User: I want to learn what improves a minibinder against a histidine kinase from Cystobacterineae, a bacterial signalling enzyme. Here are the two chains.
Target: MDDSQKTKDALLEELQDLRKALRQNSADLEQFTYVASHDLRAPLRGISNLSQWLEEDLGPQLSQGSRRQMELLRGRVQRMEGMLDGLLDYSRAGRVHHKPEPVPVDRLIHETLERLAPGPSARLEVGPGMPVLVTERPALQQVFQHLLSNALKHAGREDVRIRVEVEATPAFHHFSVADDGQGISSRYHEKIWSPFQTLVSRDKVEGAGMGLCVIKKLVESRGGRTWVESAEGAGATFHFTWPGSEERLT
Starting binder: MSEEIRELVRKAFEYVRERARENGLDSDPEGERLVMEAFEFIFERIMRRSEPLLRNPKTRKIFLFLMQELADLLVEFYLIVRRELRR

Co-folded model of the target and the binder:
């Protein structure tokens, strides 16, 4: 074996070692996130419960300022719980794969929104031509869950309208989820896909900053793309491409 | 204990002390003690259960971030309770 072959063998071994280390690194992150979520959830619920019990015990004696601060505190607890859930989702995205099955996408979207318990003023419109896709149901459901949740929580209004549309190509399905909420300044169009980013003040947002990065990781790990079209005050349209074939008709 | 983990510990406890001081708890020794004890209890519990994983720098960054958020919550909660008990 000449010196050139030895160098190639050494580089190949080093590449294989690097790949193994990257997989271990991702597994460590998931395990840590699980431990931290478990050990933080009880104290967070404790803070939330105690604040509510104190508010109830004091009743009319509680000053309006302190009542507002207790509401803000409970909102921050919910934000932190959402961050923990988002971290778990993010660490699992792209690593966990499911057996493809026929998924009626129209039904999936409606069921997902129903689980989010939207207010009575929110409106959902699902465009024509929603397919029955042979795909990983839990992964696709998670993408819609985060997009629909984002639209409901970040709209800045109770009567948000959400429209879901699809356009098929031979290689993929292009989905869009549009809302008529407060929109996103162009300054943030790249930042919203990064972990821990928030589009509104901390006091108004629950679970913000993690959903879009989970979507990006789920979609990209399956060969797709994500992007947003929005301007402040003009609503937002989130796009993703998803693999899968339509169930055959005869 | 590695130097990276020792640095994590230092950063976390410096943060909660600074937040307490910024909110006037340096003049409220009992309040400062309660916040610090609650923080330390939770921090040490997570630390002990996850120490092997903390060799990973991403894990350390996430741990520090979560502890900083917890510190903010503990200080704010104490201040609300103190205000109402003084009334």
């Amino acid at each position: 074996m000449d010196d050139s072959q030895k160098t190639k063998d050494a580089l190949l071994e080093e590449l294989q070692d690097l790949r193994k280390a990257l997989r271990q690194n991702s597994a460590d992150l998931e395990q840590f996130t699980y431990v931290a979520s478990h050990d933080l959830r009880a104290p967070l619920r404790g803070i939330s419960n105690l604040s509510q019990w104190l508010e109830e015990d004091l009743g009319p004696q509680l000053s309006q300022g302190s009542r507002r601060q207790m509401e803000l505190l409970r909102g921050r607890v919910q934000r932190m719980e959402g961050m923990l859930d988002g971290l778990l989702d993010y660490s699992r995205a792209g690593r966990v794969h499911h057996k493809p099955e026929p998924v009626p996408v129209d039904r999936l979207i409606h069921e997902t929104l129903e689980r989010l318990a939207p207010g009575p003023s929110a409106r959902l419109e699902v465009g024509p031509g929603m397919p029955v896709l042979v795909t990983e149901r839990p992964a696709l459901q998670q993408v819609f869950q985060h997009l629909l949740s984002n639209a409901l929580k970040h709209a800045g209004r109770e009567d948000v309208r959400i429209r879901v549309e699809v356009e098929a190509t031979p290689a993929f399905h292009h989905f869009s989820v549009a809302d008529d909420g407060q929109g996103i300044s162009s300054r943030y169009h790249e930042k919203i896909w990064s972990p821990f980013q928030t589009l509104v003040s901390r006091d108004k947002v629950e679970g913000a900053g993690m959903g879009l990065c989970v979507i990006k990781k789920l979609v990209e790990s399956r060969g797709g793309r994500t992007w947003v079209e929005s301007a402040e005050g003009a609503g937002a349209t989130f796009h993703f491409t998803w693999p899968g074939s339509e169930e055959r008709l005869t | 204990m590695s130097e990276e983990i020792r640095e994590l510990v230092r950063k976390a406890f410096e943060y909660v002390r600074e937040r307490a001081r910024e909110n006037g708890l340096d003049s409220d020794p009992e309040g400062e003690r309660l916040v610090m004890e609650a923080f330390e209890f939770i921090f040490e519990r997570i630390m002990r259960r996850s120490e092997p994983l903390l060799r990973n720098p991403k894990t350390r960054k996430i741990f520090l971030f979560l502890m900083q958020e917890l510190a903010d919550l503990l200080v704010e909660f104490y201040l609300i309770v103190r205000r109402e008990l003084r009334r």
How does the starting design sit?

Model: Two binder helices do most of the work. On helix 2, Ile42, Ile46, Leu53 and Leu54 meet the target's Pro43, Leu40 and Phe32, while Arg45 and Arg49 pair with the target's Asp39. On helix 3, Leu66, Leu73, Phe77 and Ile80 follow a greasy strip from the target's Leu40 to Met70. Around it, binder acids Glu69, Asp72 and Glu76 face target arginines. All of this is computed, not measured: a model predicts the complexes and scores their interfaces to judge each change in binding.

User: In the first round, what do Ile42 to Val, Ser50 to Asp and Ile80 to Asp do?

Model: Ile42 touches the target's Pro43, Ser50 meets Phe32, and Ile80, far along helix 3, covers Gln69 and Met70. Together, the mutations are predicted to impair binding severely, so the running best stays as it was. The model no longer places any of the three residues reliably. A likely reason is that two new acids put charge where the target offers mostly greasy surface.

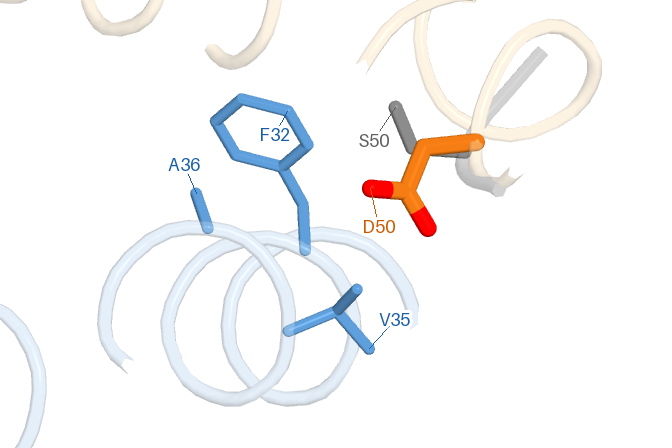
Ser50 to Asp near the target's Phe32, Val35 and Ala36, with the old side chain in gray, the new one in orange and the target in blue. In every panel, a dashed line is a polar contact in that particular model; the text goes by what most predictions agree on, which may be fewer bonds.

User: Next, Arg49 to Met, Glu76 to His and Phe77 to Tyr?

Model: Arg49 has a salt bridge to the target's Asp39 and a hydrogen bond to His38. Glu76 pairs with Arg76, and Phe77 fills a pocket of Ile47, Leu50, Ser51 and Leu73. Predicted binding is greatly reduced, and nothing is kept. Met49 only grazes Val35 and Asp39, Tyr77 loses Ile47 and Leu50, and His76 gains a hydrogen bond to Gln69. Losing the charge at 49 probably hurts, though the round can't isolate it.

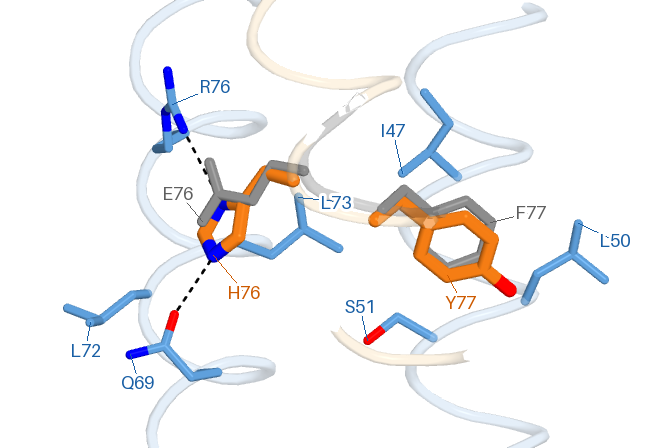
Phe77 to Tyr and Glu76 to His beside the target's Ile47, Leu50, Ser51, Gln69, Leu72, Leu73 and Arg76.

User: What about trimming the core of helix 3: Leu66 to Ile, Leu73 to Val and Phe77 to Ile?

Model: Leu66 covers the target's Leu40, Met80 and Leu84; Leu73 covers Leu73, Arg76 and Val77; Phe77 sits in its pocket by Ile47 and Leu50. This trio is expected to reduce affinity by a wide margin, leaving the running best in place. Ile66 keeps only Leu84, and Ile77 keeps Leu50 and Leu73. Val73 gains Ile47 but loses Val77. Smaller side chains at 73 and 77 probably fill the surface less well.

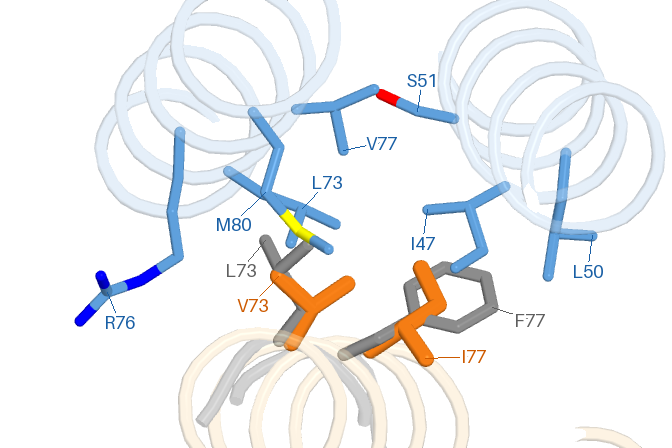
Leu73 to Val and Phe77 to Ile near the target's Ile47, Leu50, Ser51, Leu73, Arg76, Val77 and Met80.

User: And Glu69 to Asp, Asp72 to Arg and Phe77 to Tyr?

Model: Here Glu69 bridges to the target's Arg79 and Arg202 and touches Met80, Asp72 bridges to Arg76 and Arg202, and Phe77 is in its usual pocket. The design is predicted to bind more weakly, so none of these is adopted. Asp69 keeps Arg202 but loses Arg79, and Tyr77 keeps Ile47 and Leu73. Arg72 now faces two target arginines, and that repulsion is the likeliest problem.

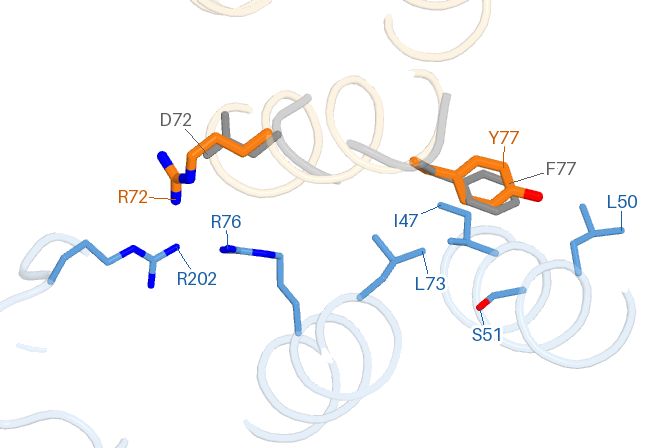
Phe77 to Tyr and Asp72 to Arg near the target's Ile47, Leu50, Ser51, Leu73, Arg76 and Arg202.

User: Then Phe65 to Tyr, Leu74 to Phe and Ile80 to Ala?

Model: Phe65 rests on the target's Met83, Leu74 only brushes Ile47, and Ile80 covers Gln69 and Met70. Predicted binding is reduced, and the running best is unchanged. That is despite new contacts: Tyr65 reaches Leu199 and Val200 and hydrogen-bonds to the backbone of Leu199, while Phe74 settles on Ile47. Ala80 keeps only Met70, so the lost bulk there may matter, but the contacts don't settle it.

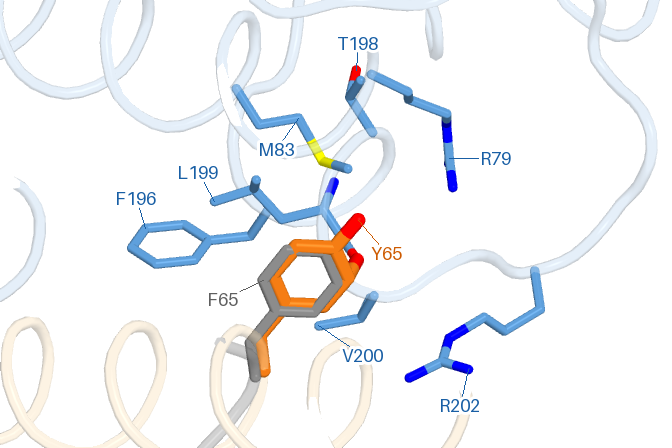
Phe65 to Tyr near the target's Arg79, Met83, Phe196, Thr198, Leu199, Val200 and Arg202.

User: How about Leu70 to Val, Leu73 to Tyr and Leu74 to Phe?

Model: Leu70 lightly touches the target's Leu40 and Met80, Leu73 lies on Leu73, Arg76 and Val77, and Leu74 skims Ile47. The mutations are predicted to weaken binding strongly, and all are dropped. Tyr73 and Phe74 both gain Ile47, yet the binder's unmutated Phe77 loses Ile47 and Leu50, and Arg45 loses its salt bridge to Asp39. The added aromatic bulk probably crowds Phe77.

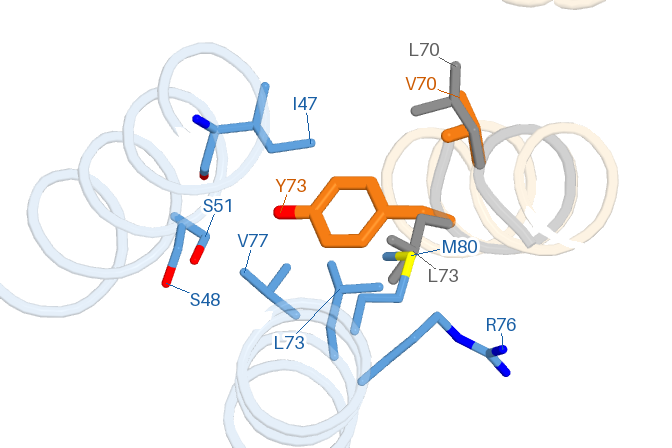
Leu73 to Tyr and Leu70 to Val near the target's Ile47, Ser48, Ser51, Leu73, Arg76, Val77 and Met80.

User: Arg49 to His, Leu70 to Phe and Ile80 to Ser?

Model: Arg49 holds the target's Asp39 by a salt bridge and also reaches His38 and Val35. Leu70 brushes Leu40 and Met80, and Ile80 covers Gln69 and Met70. The result is expected to have lower affinity, so the running best stands. His49 keeps a hydrogen bond to Asp39 but no salt bridge, and Ser80 touches only Met70. Phe70 gains firm contact with Leu40, Pro43 and Met80, which evidently doesn't compensate for the rest.

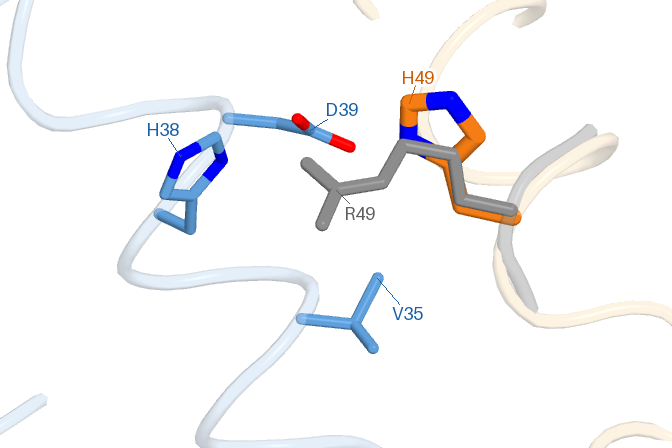
Arg49 to His near the target's Val35, His38 and Asp39.

User: Lys58 to Glu, Thr59 to Asn and Glu76 to His?

Model: Lys58, at the start of helix 3, has no lasting target contact; Thr59 touches the target's Phe32; Glu76 pairs with Arg76. This combination is predicted to improve binding, and all three mutations carry forward. Asn59 hydrogen-bonds to the backbone of Asp28 and adds contact with Leu29. His76 trades the salt bridge for hydrogen bonds to Gln69 and Arg76, plus contact with Leu73. Glu58 barely reaches Leu29 and Tyr90. The new polar contacts may help, but no single mutation can take the credit.

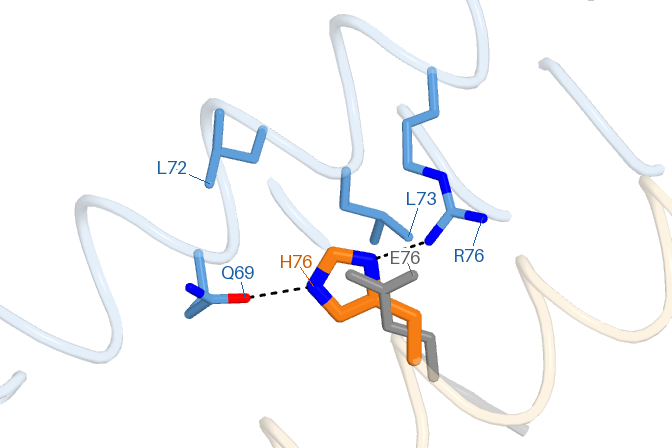
Glu76 to His near the target's Gln69, Leu72, Leu73 and Arg76.

User: On that new running best, what about Leu53 to Ala, Phe63 to Met and Val81 to Ile?

Model: Leu53 contacts the target's Asp28, Gln31 and Phe32, Phe63 rests on Phe32, and Val81 skims Leu54. Predicted binding is essentially unchanged, so the mutations aren't adopted. Ala53 gives up only Gln31, Met63 still meets Phe32, and Ile81 is no closer than before. These largely preserved contacts fit the flat result.

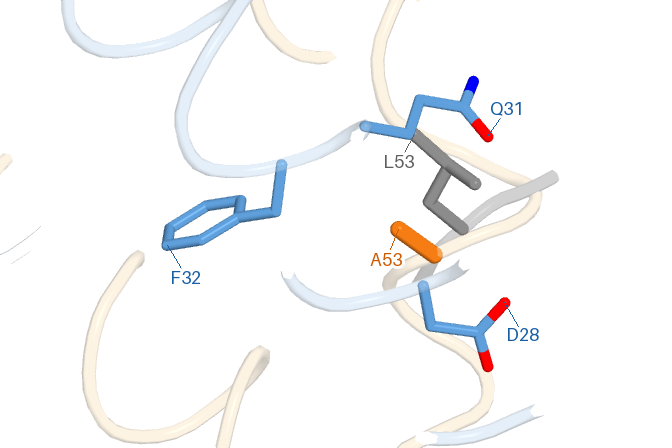
Leu53 to Ala near the target's Asp28, Gln31 and Phe32.

User: Asn59 to Ile, Glu69 to Asn and Leu73 to Ile?

Model: Asn59 bonds to the backbone of the target's Asp28 and touches Leu29 and Phe32. Glu69 bridges to Arg79 and rests on Met80, and Leu73 covers Arg76 and Val77. The model expects no real change in affinity, and the running best remains. Ile59 swaps the hydrogen bond for greasy contact, Asn69 loses the salt bridge but keeps Met80, and Ile73 adds Ile47 and Met80. Gains and losses may simply cancel.

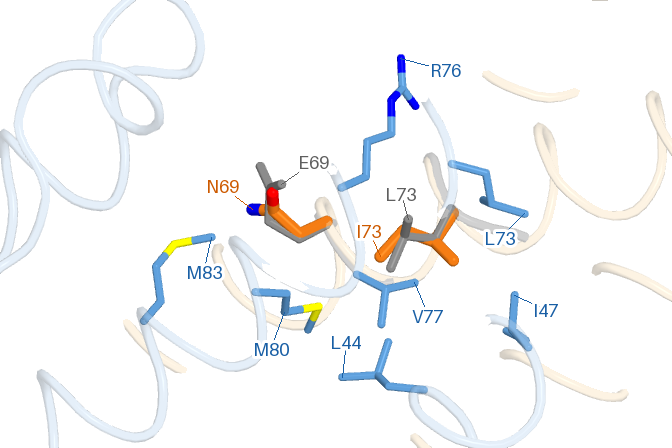
Leu73 to Ile and Glu69 to Asn near the target's Leu44, Ile47, Leu73, Arg76, Val77, Met80 and Met83.

User: Glu58 to Lys, Asn59 to Leu and Lys61 to Glu?

Model: Glu58 grazes the target's Leu29 and Tyr90, Asn59 has its Asp28 backbone bond, and Lys61 lies on Phe196. Binding is predicted to stay level, and none of the three is kept. Lys58 takes up Phe196 as Glu61 moves to Val200, while Leu59 contacts Asp28, Leu29 and Phe32. This end of helix 3 seems tolerant, probably because one contact replaces another.

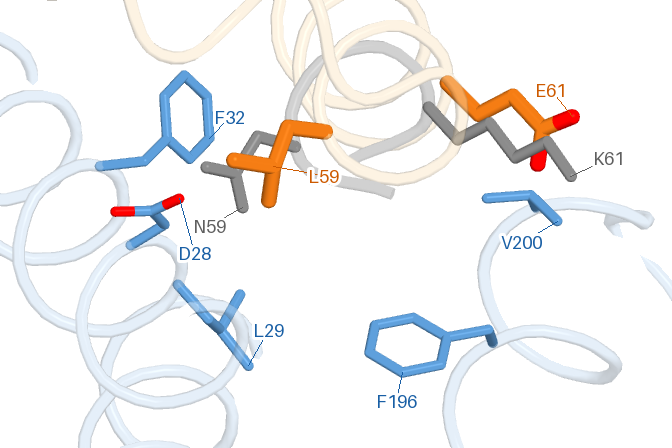
Asn59 to Leu and Lys61 to Glu near the target's Asp28, Leu29, Phe32, Phe196 and Val200.

User: Lys61 to Tyr, Ile62 to Tyr and Leu66 to Glu?

Model: Lys61 touches the target's Phe196, Ile62 sits between Phe32 and Leu87, and Leu66 covers Leu40, Met80 and Leu84. Affinity is expected to fall sharply, so the running best holds. Tyr61 keeps Phe196, and Tyr62 gains Leu29, Phe196 and Leu199 but loses Phe32. Glu66 retains only Leu84; a charge in that greasy patch is the likeliest fault.

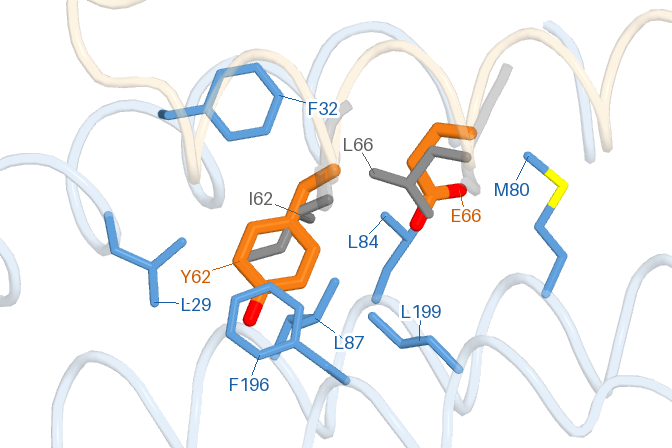
Ile62 to Tyr and Leu66 to Glu near the target's Leu29, Phe32, Met80, Leu84, Leu87, Phe196 and Leu199.

User: Asn59 to Val, Lys61 to Arg and Leu85 to Met?

Model: Asn59 bonds to the Asp28 backbone and touches the target's Leu29 and Phe32, Lys61 meets Phe196, and Leu85 makes no lasting contact. Predicted binding is unchanged, and the mutations are set aside. Val59 replaces the hydrogen bond with contact to Asp28, Arg61 merely brushes Phe196, and Met85 still meets nothing. Position 59 apparently accepts either polar or greasy side chains.

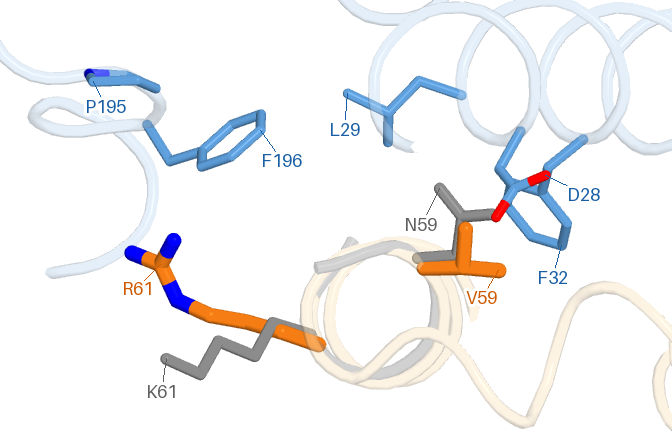
Asn59 to Val and Lys61 to Arg near the target's Asp28, Leu29, Phe32, Pro195 and Phe196.

User: Phe65 to Leu, Met67 to Trp and Leu73 to Asp?

Model: Phe65 touches the target's Met83 and Leu199, Met67 rests on Leu40, and Leu73 covers Arg76 and Val77. The trio is predicted to bind much more weakly, and the running best is retained. Leu65 shifts to Phe196, Leu199 and Val200, and Trp67 loses its hold on the target. Asp73 gains a salt bridge to Arg76, but probably at the cost of putting charge among greasy neighbors.

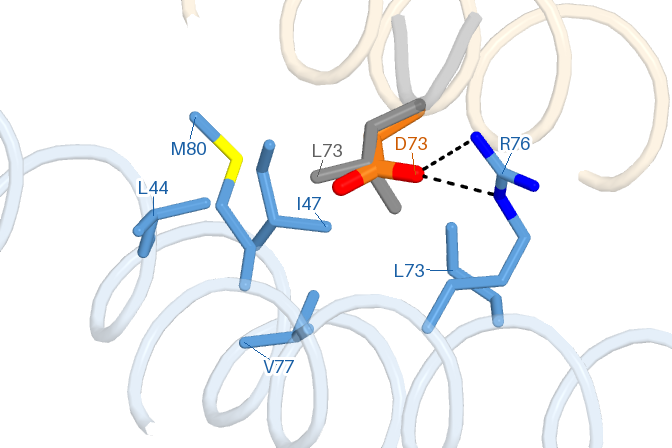
Leu73 to Asp near the target's Leu44, Ile47, Leu73, Arg76, Val77 and Met80.

User: Glu58 to Tyr, Lys61 to Asp and Glu69 to Asp?

Model: Glu58 skims the target's Leu29 and Tyr90, Lys61 lies on Phe196, and Glu69 bridges to Arg79 while touching Met80. No meaningful change in binding is predicted, so nothing carries forward. Tyr58 takes over Phe196, Asp61 just reaches Val200, and Asp69 keeps Met80 without the salt bridge, perhaps because it is shorter.

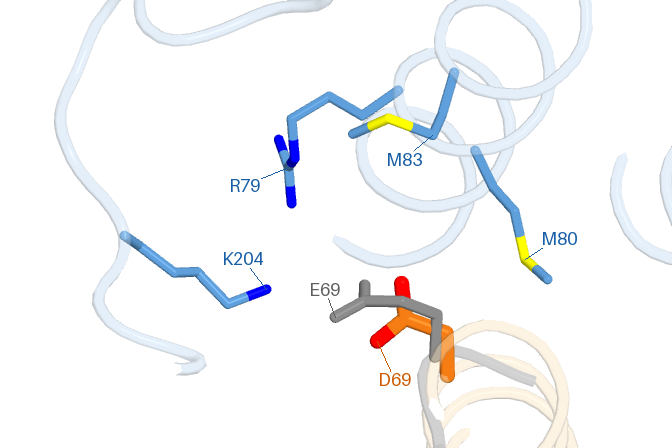
Glu69 to Asp near the target's Arg79, Met80, Met83 and Lys204.

User: Ile46 to Thr, Leu53 to Phe and Phe77 to Tyr?

Model: Ile46 touches the target's Asp39 and Leu40, Leu53 meets Asp28, Gln31 and Phe32, and Phe77 fills the pocket from Ile47 to Leu73. Predicted binding holds steady, and the running best is not replaced. Thr46 and Phe53 keep the same contacts, while Tyr77 loses Ile47 and Leu54 but keeps Leu50, Ser51 and Leu73. Tyrosine's retained aromatic ring may explain why it is tolerated here.

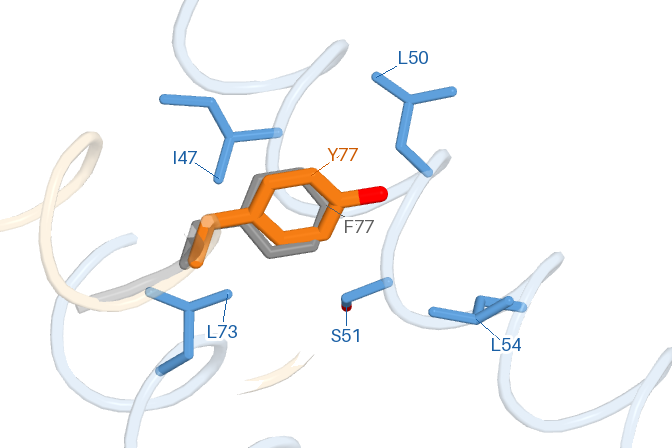
Phe77 to Tyr near the target's Ile47, Leu50, Ser51, Leu54 and Leu73.

User: Leu53 to Ala, Ile62 to Met and Phe65 to Ile?

Model: Leu53 contacts the target's Asp28, Gln31 and Phe32, Ile62 meets Phe32 and Leu87, and Phe65 touches Met83 and Leu199. This set is predicted to bind more tightly, so all three mutations join the running best. Met62 now spans Phe32, Leu87, Tyr90, Pro195 and Phe196, Ile65 moves to Phe196, and Ala53 keeps Asp28. Long, flexible Met62 probably contributes, but the round doesn't separate it from the others.

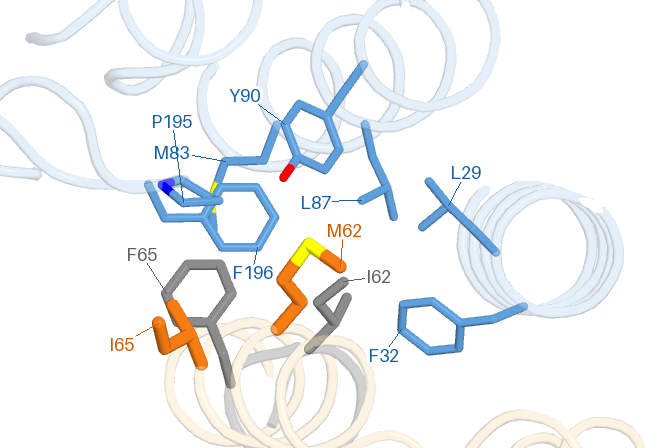
Ile62 to Met and Phe65 to Ile near the target's Leu29, Phe32, Met83, Leu87, Tyr90, Pro195 and Phe196.

User: And on this version, Arg49 to Tyr, Leu73 to Phe and Phe77 to Ala?

Model: Arg49 bridges to the target's Asp39, touches Val35 and bonds to Gln31 through its own backbone. Leu73 covers Ile47, Leu73, Arg76 and Val77, and Phe77 covers Ile47, Leu50 and Leu73. Predicted binding is reduced drastically, and the running best stays. Tyr49 keeps only Val35, and Ala77 only Leu73, while Phe73 gains Leu44 and Met80. Losing both the charge at 49 and the bulk at 77 likely outweighs that gain.

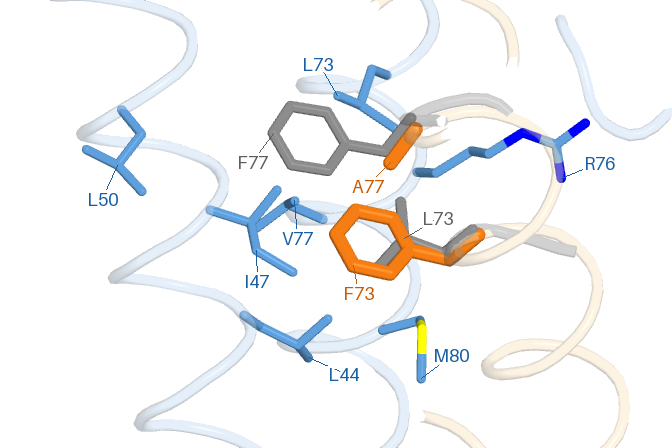
Leu73 to Phe and Phe77 to Ala near the target's Leu44, Ile47, Leu50, Leu73, Arg76, Val77 and Met80.

User: So which design ends up best overall, and what does this target want?

Model: The best is the version with Ala53, Glu58, Asn59, Met62, Ile65 and His76, predicted to bind far more tightly than the start.
Final binder: MSEEIRELVRKAFEYVRERARENGLDSDPEGERLVMEAFEFIFERIMRRSEPALRNPENRKMFLILMQELADLLVHFYLIVRRELRR

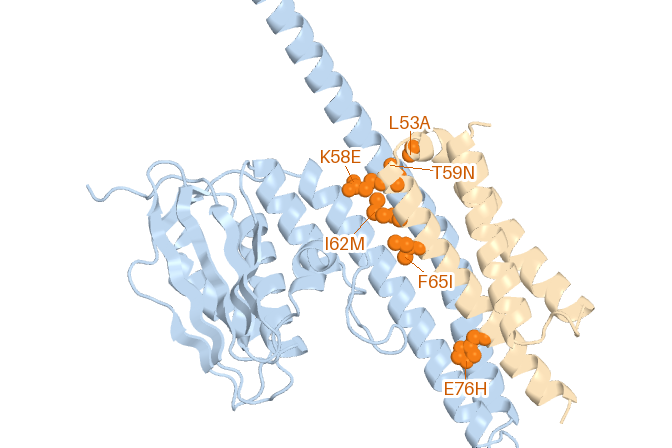
The whole final complex, with the target in pale blue, the binder in pale orange and the side chains that differ from the start as orange spheres.

Model: The predictions favor a greasy stripe on helix 3. Keep Leu at 66, Leu or Ile at 73, a large aromatic at 77 and Ile at 80; every round that shrinks 77 or puts a charge at 66, 73 or 80 loses, though always alongside other mutations. Keep Arg49 facing the target's Asp39, since Met, His and Tyr there all appear in losing rounds. Avoid a positive charge at 72, near the target's arginines. His76 appears in both a losing and a winning round, so it is compatible with good binding but not sufficient. Met62 and Ile65 look promising beside the target's Phe196, though they are untested apart. Positions 53, 58 and 59 are forgiving, and the salt bridge from 69 seems dispensable. More contacts alone don't guarantee a better prediction: what matters is matching grease to grease and charge to opposite charge.